Interviewer: The target is a thiamine-binding protein domain-containing protein from Bacteroidota.

Target sequence: MEKQVTAEMSFFPVQTGDYKSEINKAIEIIRGFNLEYKIGLLSTTVRGDQTLIFKMVYKVFSSMDEQCKFVLSVKYSNLPL

Starting nanobody, numbered sequentially along the chain: EVQLAESGGGLVEPGGSLRLSCAASGRTSKIEEMGWGRQAPGKQRELVATIKKNGRKKYVDSVKGRFTISRDNAKNTVYLQMNSLKPEDTAVYYCNAEVEGRDGYYKESWGQGTQVTVSS

Structure prediction before any mutation:
């Protein structure tokens, strides 16, 4: 059984007037993984296999680095959330 | 537990048309959105068209005006009508569903794919 991790992610585009478009791009990357996700008002929570969680976070950062300037904040937990 | 079954792929000449079908089974009442993605050789899979429960459709720019997504709610089936096909549309096309789970979490479900080849 793989190790389960929950990540709470906040993606804040900066220096752009089209911030909703950039947020949607980040969310579409998250949706592309085999993970459970919950899109909230202030953050997106993702849970699943530890290896996939860290791959997903890397992919969000590396892909969006080509799109805009941003702050990405992530909290990781090994609790069953 | 949603299962997705695609059909309708094939070989077609440039300018031709194909219609893809995707039947959903299992816990279909939990499906929030269905759609189609495609993956060309050496490229990442991209969503090309989606349709929500309320009928709202979205398309990527490269297929707007050529592809039409539709849904038969009674059959839990989505269709992708692909017109004016180009060689760059060649890809494996996958049916996709966004499925609601417990505690307000969602997960994507994907079919096994159907090959679409556009070649002279």
């Amino acid at each position: 059984m793989e190790k389960q991790v929950t990540a709470e992610m906040s993606f804040f585009p900066v220096q752009t007037g089209d911030y909703k478009s950039e947020i949607n791009k980040a969310i579409e990357i998250i949706r592309g993984f085999n993970l459970e996700y919950k899109i909230g008002l202030l953050s997106t929570t993702v849970r699943g296999d530890q290896t996939l969680i860290f791959k997903m976070v890397y992919k969000v950062f590396s892909s969006m680095d080509e799109q805009c300037k941003f702050v990405l904040s992530v909290k990781y937990s090994n609790l069953p959330l | 537990e949603v299962q997705l079954a695609e059909s309708g792929g094939g070989l077609v000449e440039p300018g031709g048309s194909l219609r893809l079908s995707c039947a959903a089974s299992g816990r279909t009442s939990k499906i929030e959105e269905m759609g189609w993605g495609r993956q060309a050789p050496g490229k990442q899979r991209e969503l090309v068209a989606t349709i929500k429960k309320n009928g709202r459709k979205k398309y990527v720019d490269s297929v707007k005006g050529r592809f039409t997504i539709s849904r038969d709610n009674a059959k839990n089936t989505v269709y992708l009508q692909m017109n004016s096909l180009k060689p760059e549309d060649t890809a494996v096309y996958y049916c996709n569903a966004e499925v609601e789970g417990r505690d307000g979490y969602y997960k994507e479900s994907w079919g096994q794919g159907t090959q679409v080849t556009v070649s002279s």

All structures and binding effects here are computed predictions, not laboratory measurements.

The first mutant has Y105L and K107R, both in the nanobody's CDR3. How does it fare?

Designer: It ranks far worse than the start. The original Y105 lies against the target's strand residues E36, Y37, K38, T45 and R47 and hydrogen-bonds to its L81 backbone, while binder K107 hydrogen-bonds to target N34. The mutant has no reliable docked arrangement, and the loss cannot be assigned to either change.

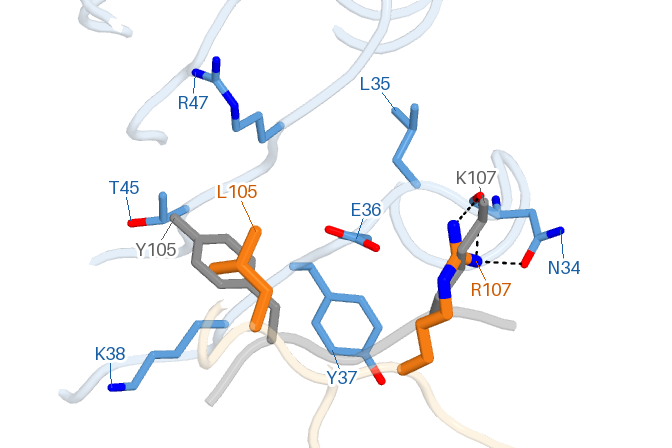
Y105L and K107R near target N34, Y37 and R47, with old side chains gray, new ones orange and target residues blue. In every panel, a dashed line is a polar contact in that particular model; only those that persist from model to model count as bonds in the text.

Interviewer: What about E108Y, also in CDR3?

Designer: It is predicted to bind better and becomes the working design. The glutamate forms a salt bridge with R31, on a target helix, and a hydrogen bond to target Y37. Tyrosine only rests against R31, and binder E33 loses its own bridge to that arginine. A ring can pair well with arginine's flat charged group, but the contacts don't readily explain the gain.

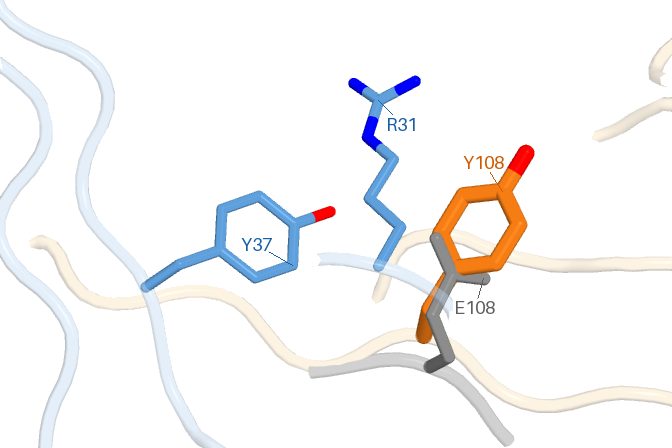
E108Y beside target R31 and Y37.

Interviewer: And if that design takes K107S and Y108D?

Designer: Computed binding stays about level, so neither is kept. Aspartate restores the links to target R31 and Y37, and binder E33 regains its salt bridge. Serine gives up the lysine's hold on target N34 and only grazes L35, E36 and Y37. A gain and a loss may be cancelling.

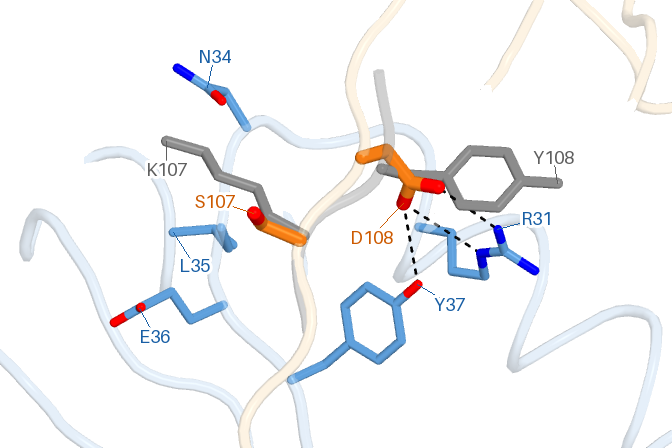
Y108D and K107S near target R31, N34 and Y37.

Interviewer: What happens with E33A in CDR1 plus Y105W?

Designer: The pair scores below the working design. Tryptophan covers the tyrosine's patch and reaches target V46, and binder W110 gains a hydrogen bond to the R31 backbone. However, the bond to target L81 goes, as does the salt bridge from binder D103 to target R47. Alanine also removes a faint contact with R31. Which change costs more is unclear.

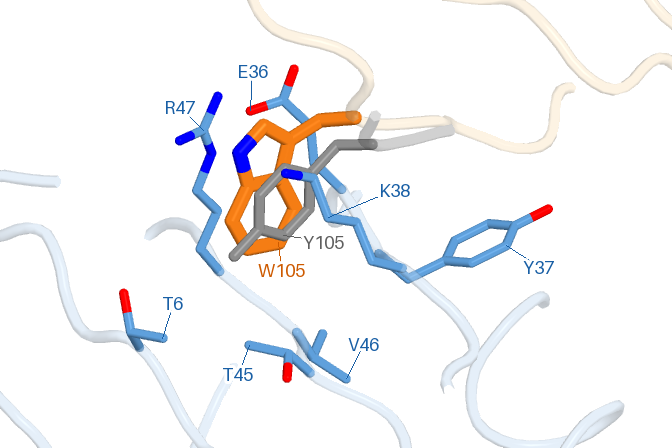
Y105W among target E36, Y37, K38, T45, V46 and R47.

Interviewer: How about E98A and R102L in CDR3?

Designer: Computed binding goes down sharply. Binder E98 has a salt bridge to target R31 and a hydrogen bond to Y37, and alanine supplies neither. Leucine removes a positive charge near target R47 and makes a backbone hydrogen bond to it, though binder D103 loses its bridge there. I suspect the missing polar side chain at 98, but it isn't isolated.

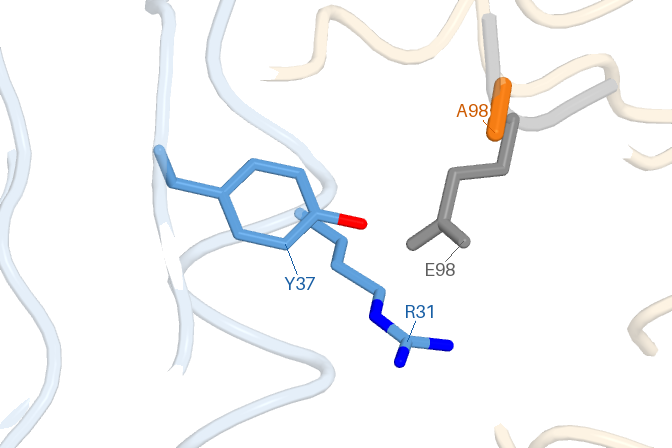
E98A beside target R31 and Y37.

Interviewer: What do D103G and Y108D do together?

Designer: They are predicted to stabilize the complex, and both enter the working design. Aspartate 108 forms a salt bridge with target R31 and a hydrogen bond to Y37. Binder E33 regains its bridge, and binder K107 now touches target L35. Glycine 103 gives up the salt bridge to target R47 but keeps the backbone hydrogen bond to K38. Its flexibility may help the loop settle, though the credit belongs to the pair.

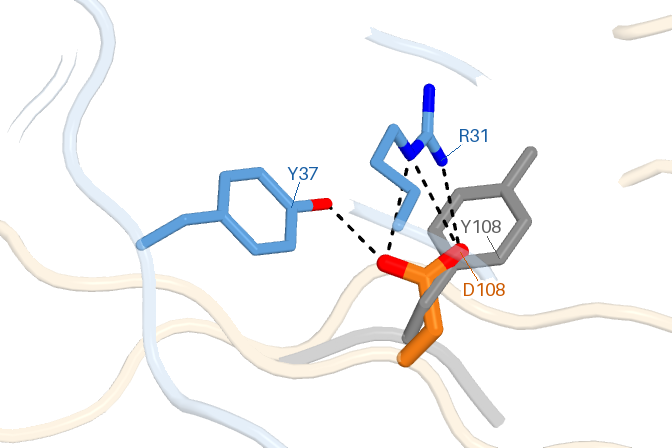
Y108D beside target R31 and Y37.

Interviewer: Suppose the aspartate returns, G103D, along with K107V.

Designer: That mutant ranks worse. The salt bridge to target R47 is back, but valine merely touches N34, whereas lysine hydrogen-bonds to it and also lies along target L35 and E36. A long side chain with a polar tip may suit this loop better, or the aspartate may be a burden. Either way, restoring the bridge isn't enough.

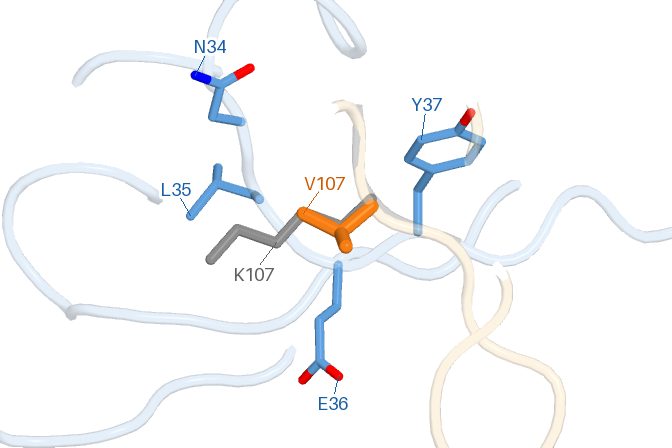
K107V near target N34, L35, E36 and Y37.

Interviewer: And Y105E with Y106F?

Designer: It is predicted to bind far worse, and no dependable placement emerges. In the working design, binder Y106 leans on target Y37 and pairs with it backbone to backbone, which phenylalanine could in principle preserve. Glutamate at 105 replaces a broad ring with a negative charge near target E36, making it the likelier culprit.

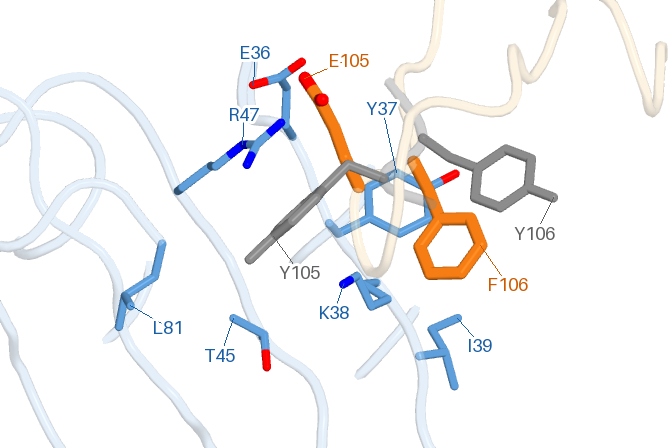
Y105E and Y106F laid onto the earlier design's pose, near target E36, Y37, K38 and R47.

Interviewer: What does Y105L do by itself?

Designer: It scores far below the working design. Leucine still meets target E36, Y37, T45 and R47, but loses K38 and the hydrogen bond to L81. Nearby, binder G103 loses its bond to target K38, and binder K107 lets go of N34 and L35. Hydrophobicity alone seems insufficient, and the ring may hold the surrounding loop in place.

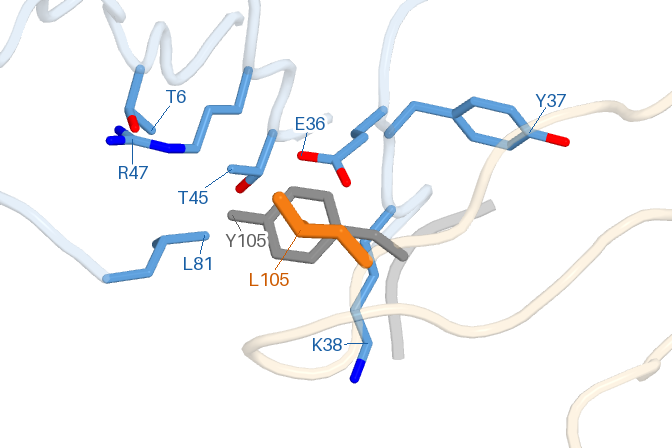
Y105L among target E36, Y37, K38, T45, R47 and L81.

Interviewer: And arginine there, Y105R?

Designer: Computed binding falls steeply, and the model can't place the nanobody with any certainty. Arginine is long but lacks tyrosine's aromatic face, and it would bring positive charge close to target K38 and R47. Either could account for the drop.

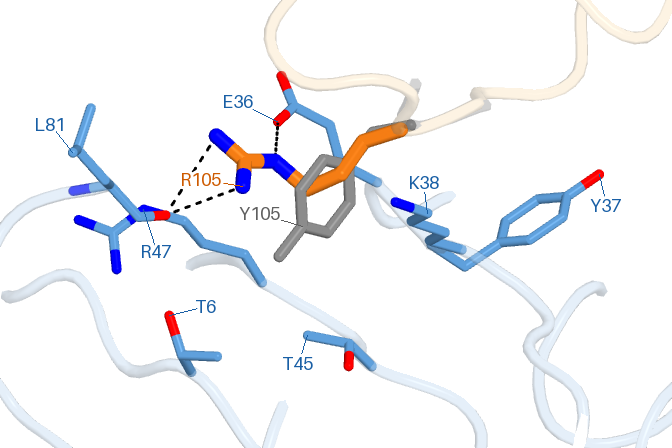
Y105R near target E36, Y37, K38 and R47.

Interviewer: What about E98W with Y105P?

Designer: This pair ranks far worse, with no trustworthy pose from which to read new contacts. Tryptophan puts bulk where glutamate makes polar links to target R31 and Y37. Proline removes the aromatic ring at 105 and constrains the backbone next to binder Y106. Both could plausibly do harm.

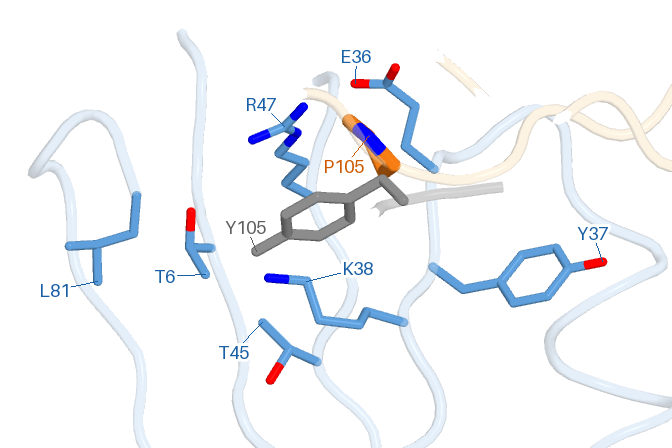
Y105P laid onto the earlier design's pose, near target E36, Y37, K38 and R47.

Interviewer: How does E98Q with Y105W come out?

Designer: It scores above the working design and replaces it. Glutamine gives up the salt bridge to target R31, but rests against that arginine and keeps the hydrogen bond to Y37. Tryptophan trades the L81 bond for wider coverage that includes target V46. Binder N96 and W110 gain hydrogen bonds to R31, and binder L47 meets target E28, while binder R102 loses its backbone bond to target R47.

The broader interface may explain the gain. Y105W also appears in the lower-ranked mutant with E33A, so its value may depend on its neighbors.

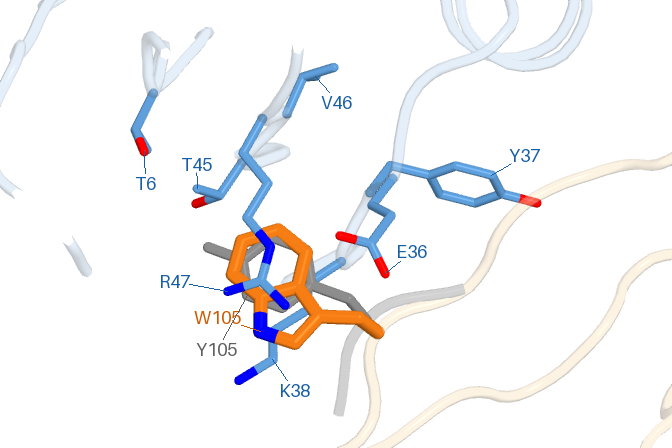
Y105W among target E36, Y37, K38, T45, V46 and R47.

Interviewer: On this design, what about E33A with N54S in CDR2?

Designer: Predicted binding is essentially unchanged, and the working design stays. Alanine removes a salt bridge to target R31, while position 54 has no lasting target contact with either residue. That bridge looks dispensable here, perhaps because binder D108, Q98 and N96 already engage the arginine.

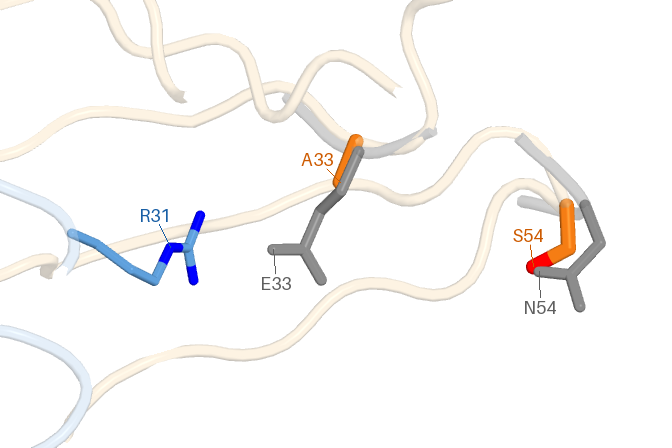
E33A and N54S, with target R31.

Interviewer: And W105H with Y106M?

Designer: They are predicted to destabilize the complex greatly. Methionine keeps both the backbone pairing and the side-chain contact with target Y37. Histidine reaches only Y37 and K38, leaving target E36, T45, V46 and R47 uncovered. That suggests its ring is too small, although methionine may contribute to the loss.

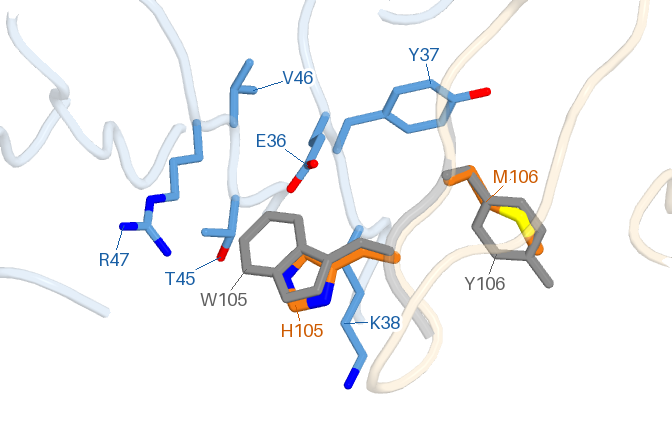
W105H and Y106M near target E36, Y37, K38, T45, V46 and R47.

Interviewer: What does K30A in CDR1 do?

Designer: It ranks about the same. Neither lysine nor alanine makes a persistent contact with the target, so the change has little to disturb.

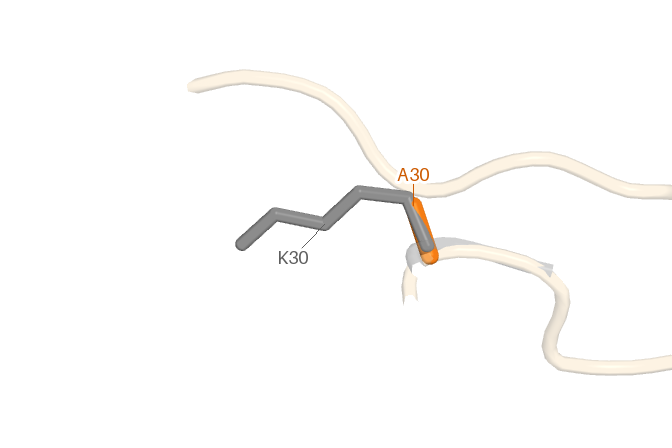
K30A, with no target residue close enough to draw.

Interviewer: And K30L?

Designer: Computed binding again holds level. Leucine finds no target surface to settle against either, so position 30 appears tolerant. The lysine stays.

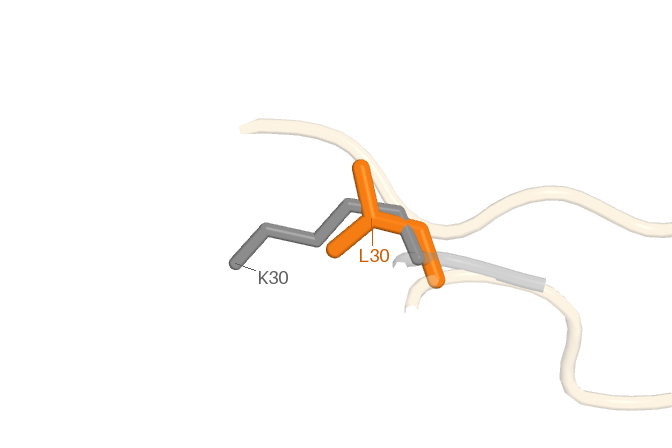
K30L, with no target residue within drawing range.

Interviewer: What about N54S with E100S in CDR3?

Designer: It scores on a par with the working design, and neither change is carried forward. Neither position engages the target steadily before or after, so even a CDR3 residue can apparently be a bystander.

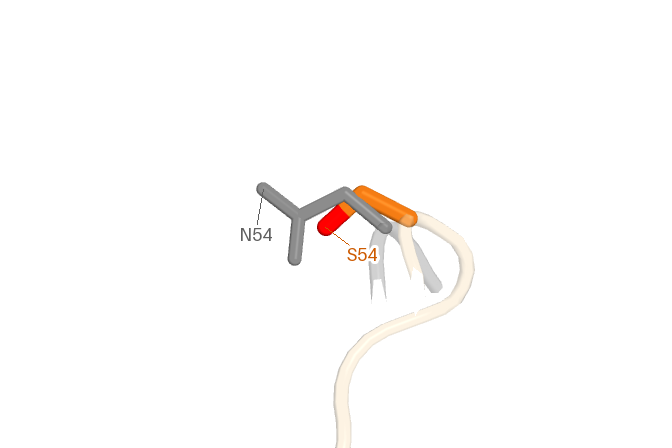
N54S, with no target residue near enough to show.

Interviewer: Which design is best overall?

Designer: The one carrying E98Q, D103G, Y105W and E108D relative to the start. It is predicted to bind far better than the starting nanobody, with a confidently modelled interface.

Final sequence: EVQLAESGGGLVEPGGSLRLSCAASGRTSKIEEMGWGRQAPGKQRELVATIKKNGRKKYVDSVKGRFTISRDNAKNTVYLQMNSLKPEDTAVYYCNAQVEGRGGWYKDSWGQGTQVTVSS

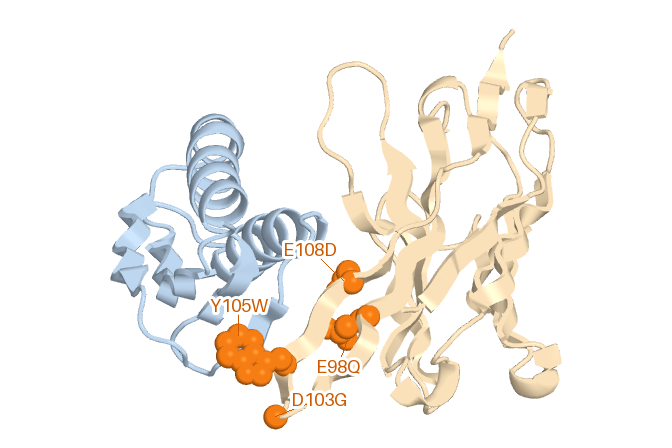
The whole final complex, with the target pale blue, the binder pale orange and side chains that differ from the start as orange spheres.

Interviewer: So what does this target want from a binder?

Designer: The predictions favor a CDR3 laid along the target's strand from E36 to K38, held by backbone hydrogen bonds from binder positions 103 and 106. Above all, they favor a large aromatic side chain at 105, tyrosine or tryptophan, spanning that strand and target T45 and R47. Leucine and arginine each rank far worse there, as do the pairs containing glutamate, proline or histidine.

Around target R31 and Y37, the best design has aspartate at binder 108 and glutamine at 98, supported by N96 and W110, though tyrosine also serves at 108. Lysine at 107 reaches target N34, and the binder's framework residues L47 and Q44 add contacts with target E28 and S63.

Avoid shrinking or charging position 105, and be wary of removing the hydrogen-bonding side chain at 98. Extra salt bridges need not improve predicted binding: the best design does without those from 98 and 103, and the one from 33 appears optional. Changes at binder positions 30, 54 and 100 make little computed difference.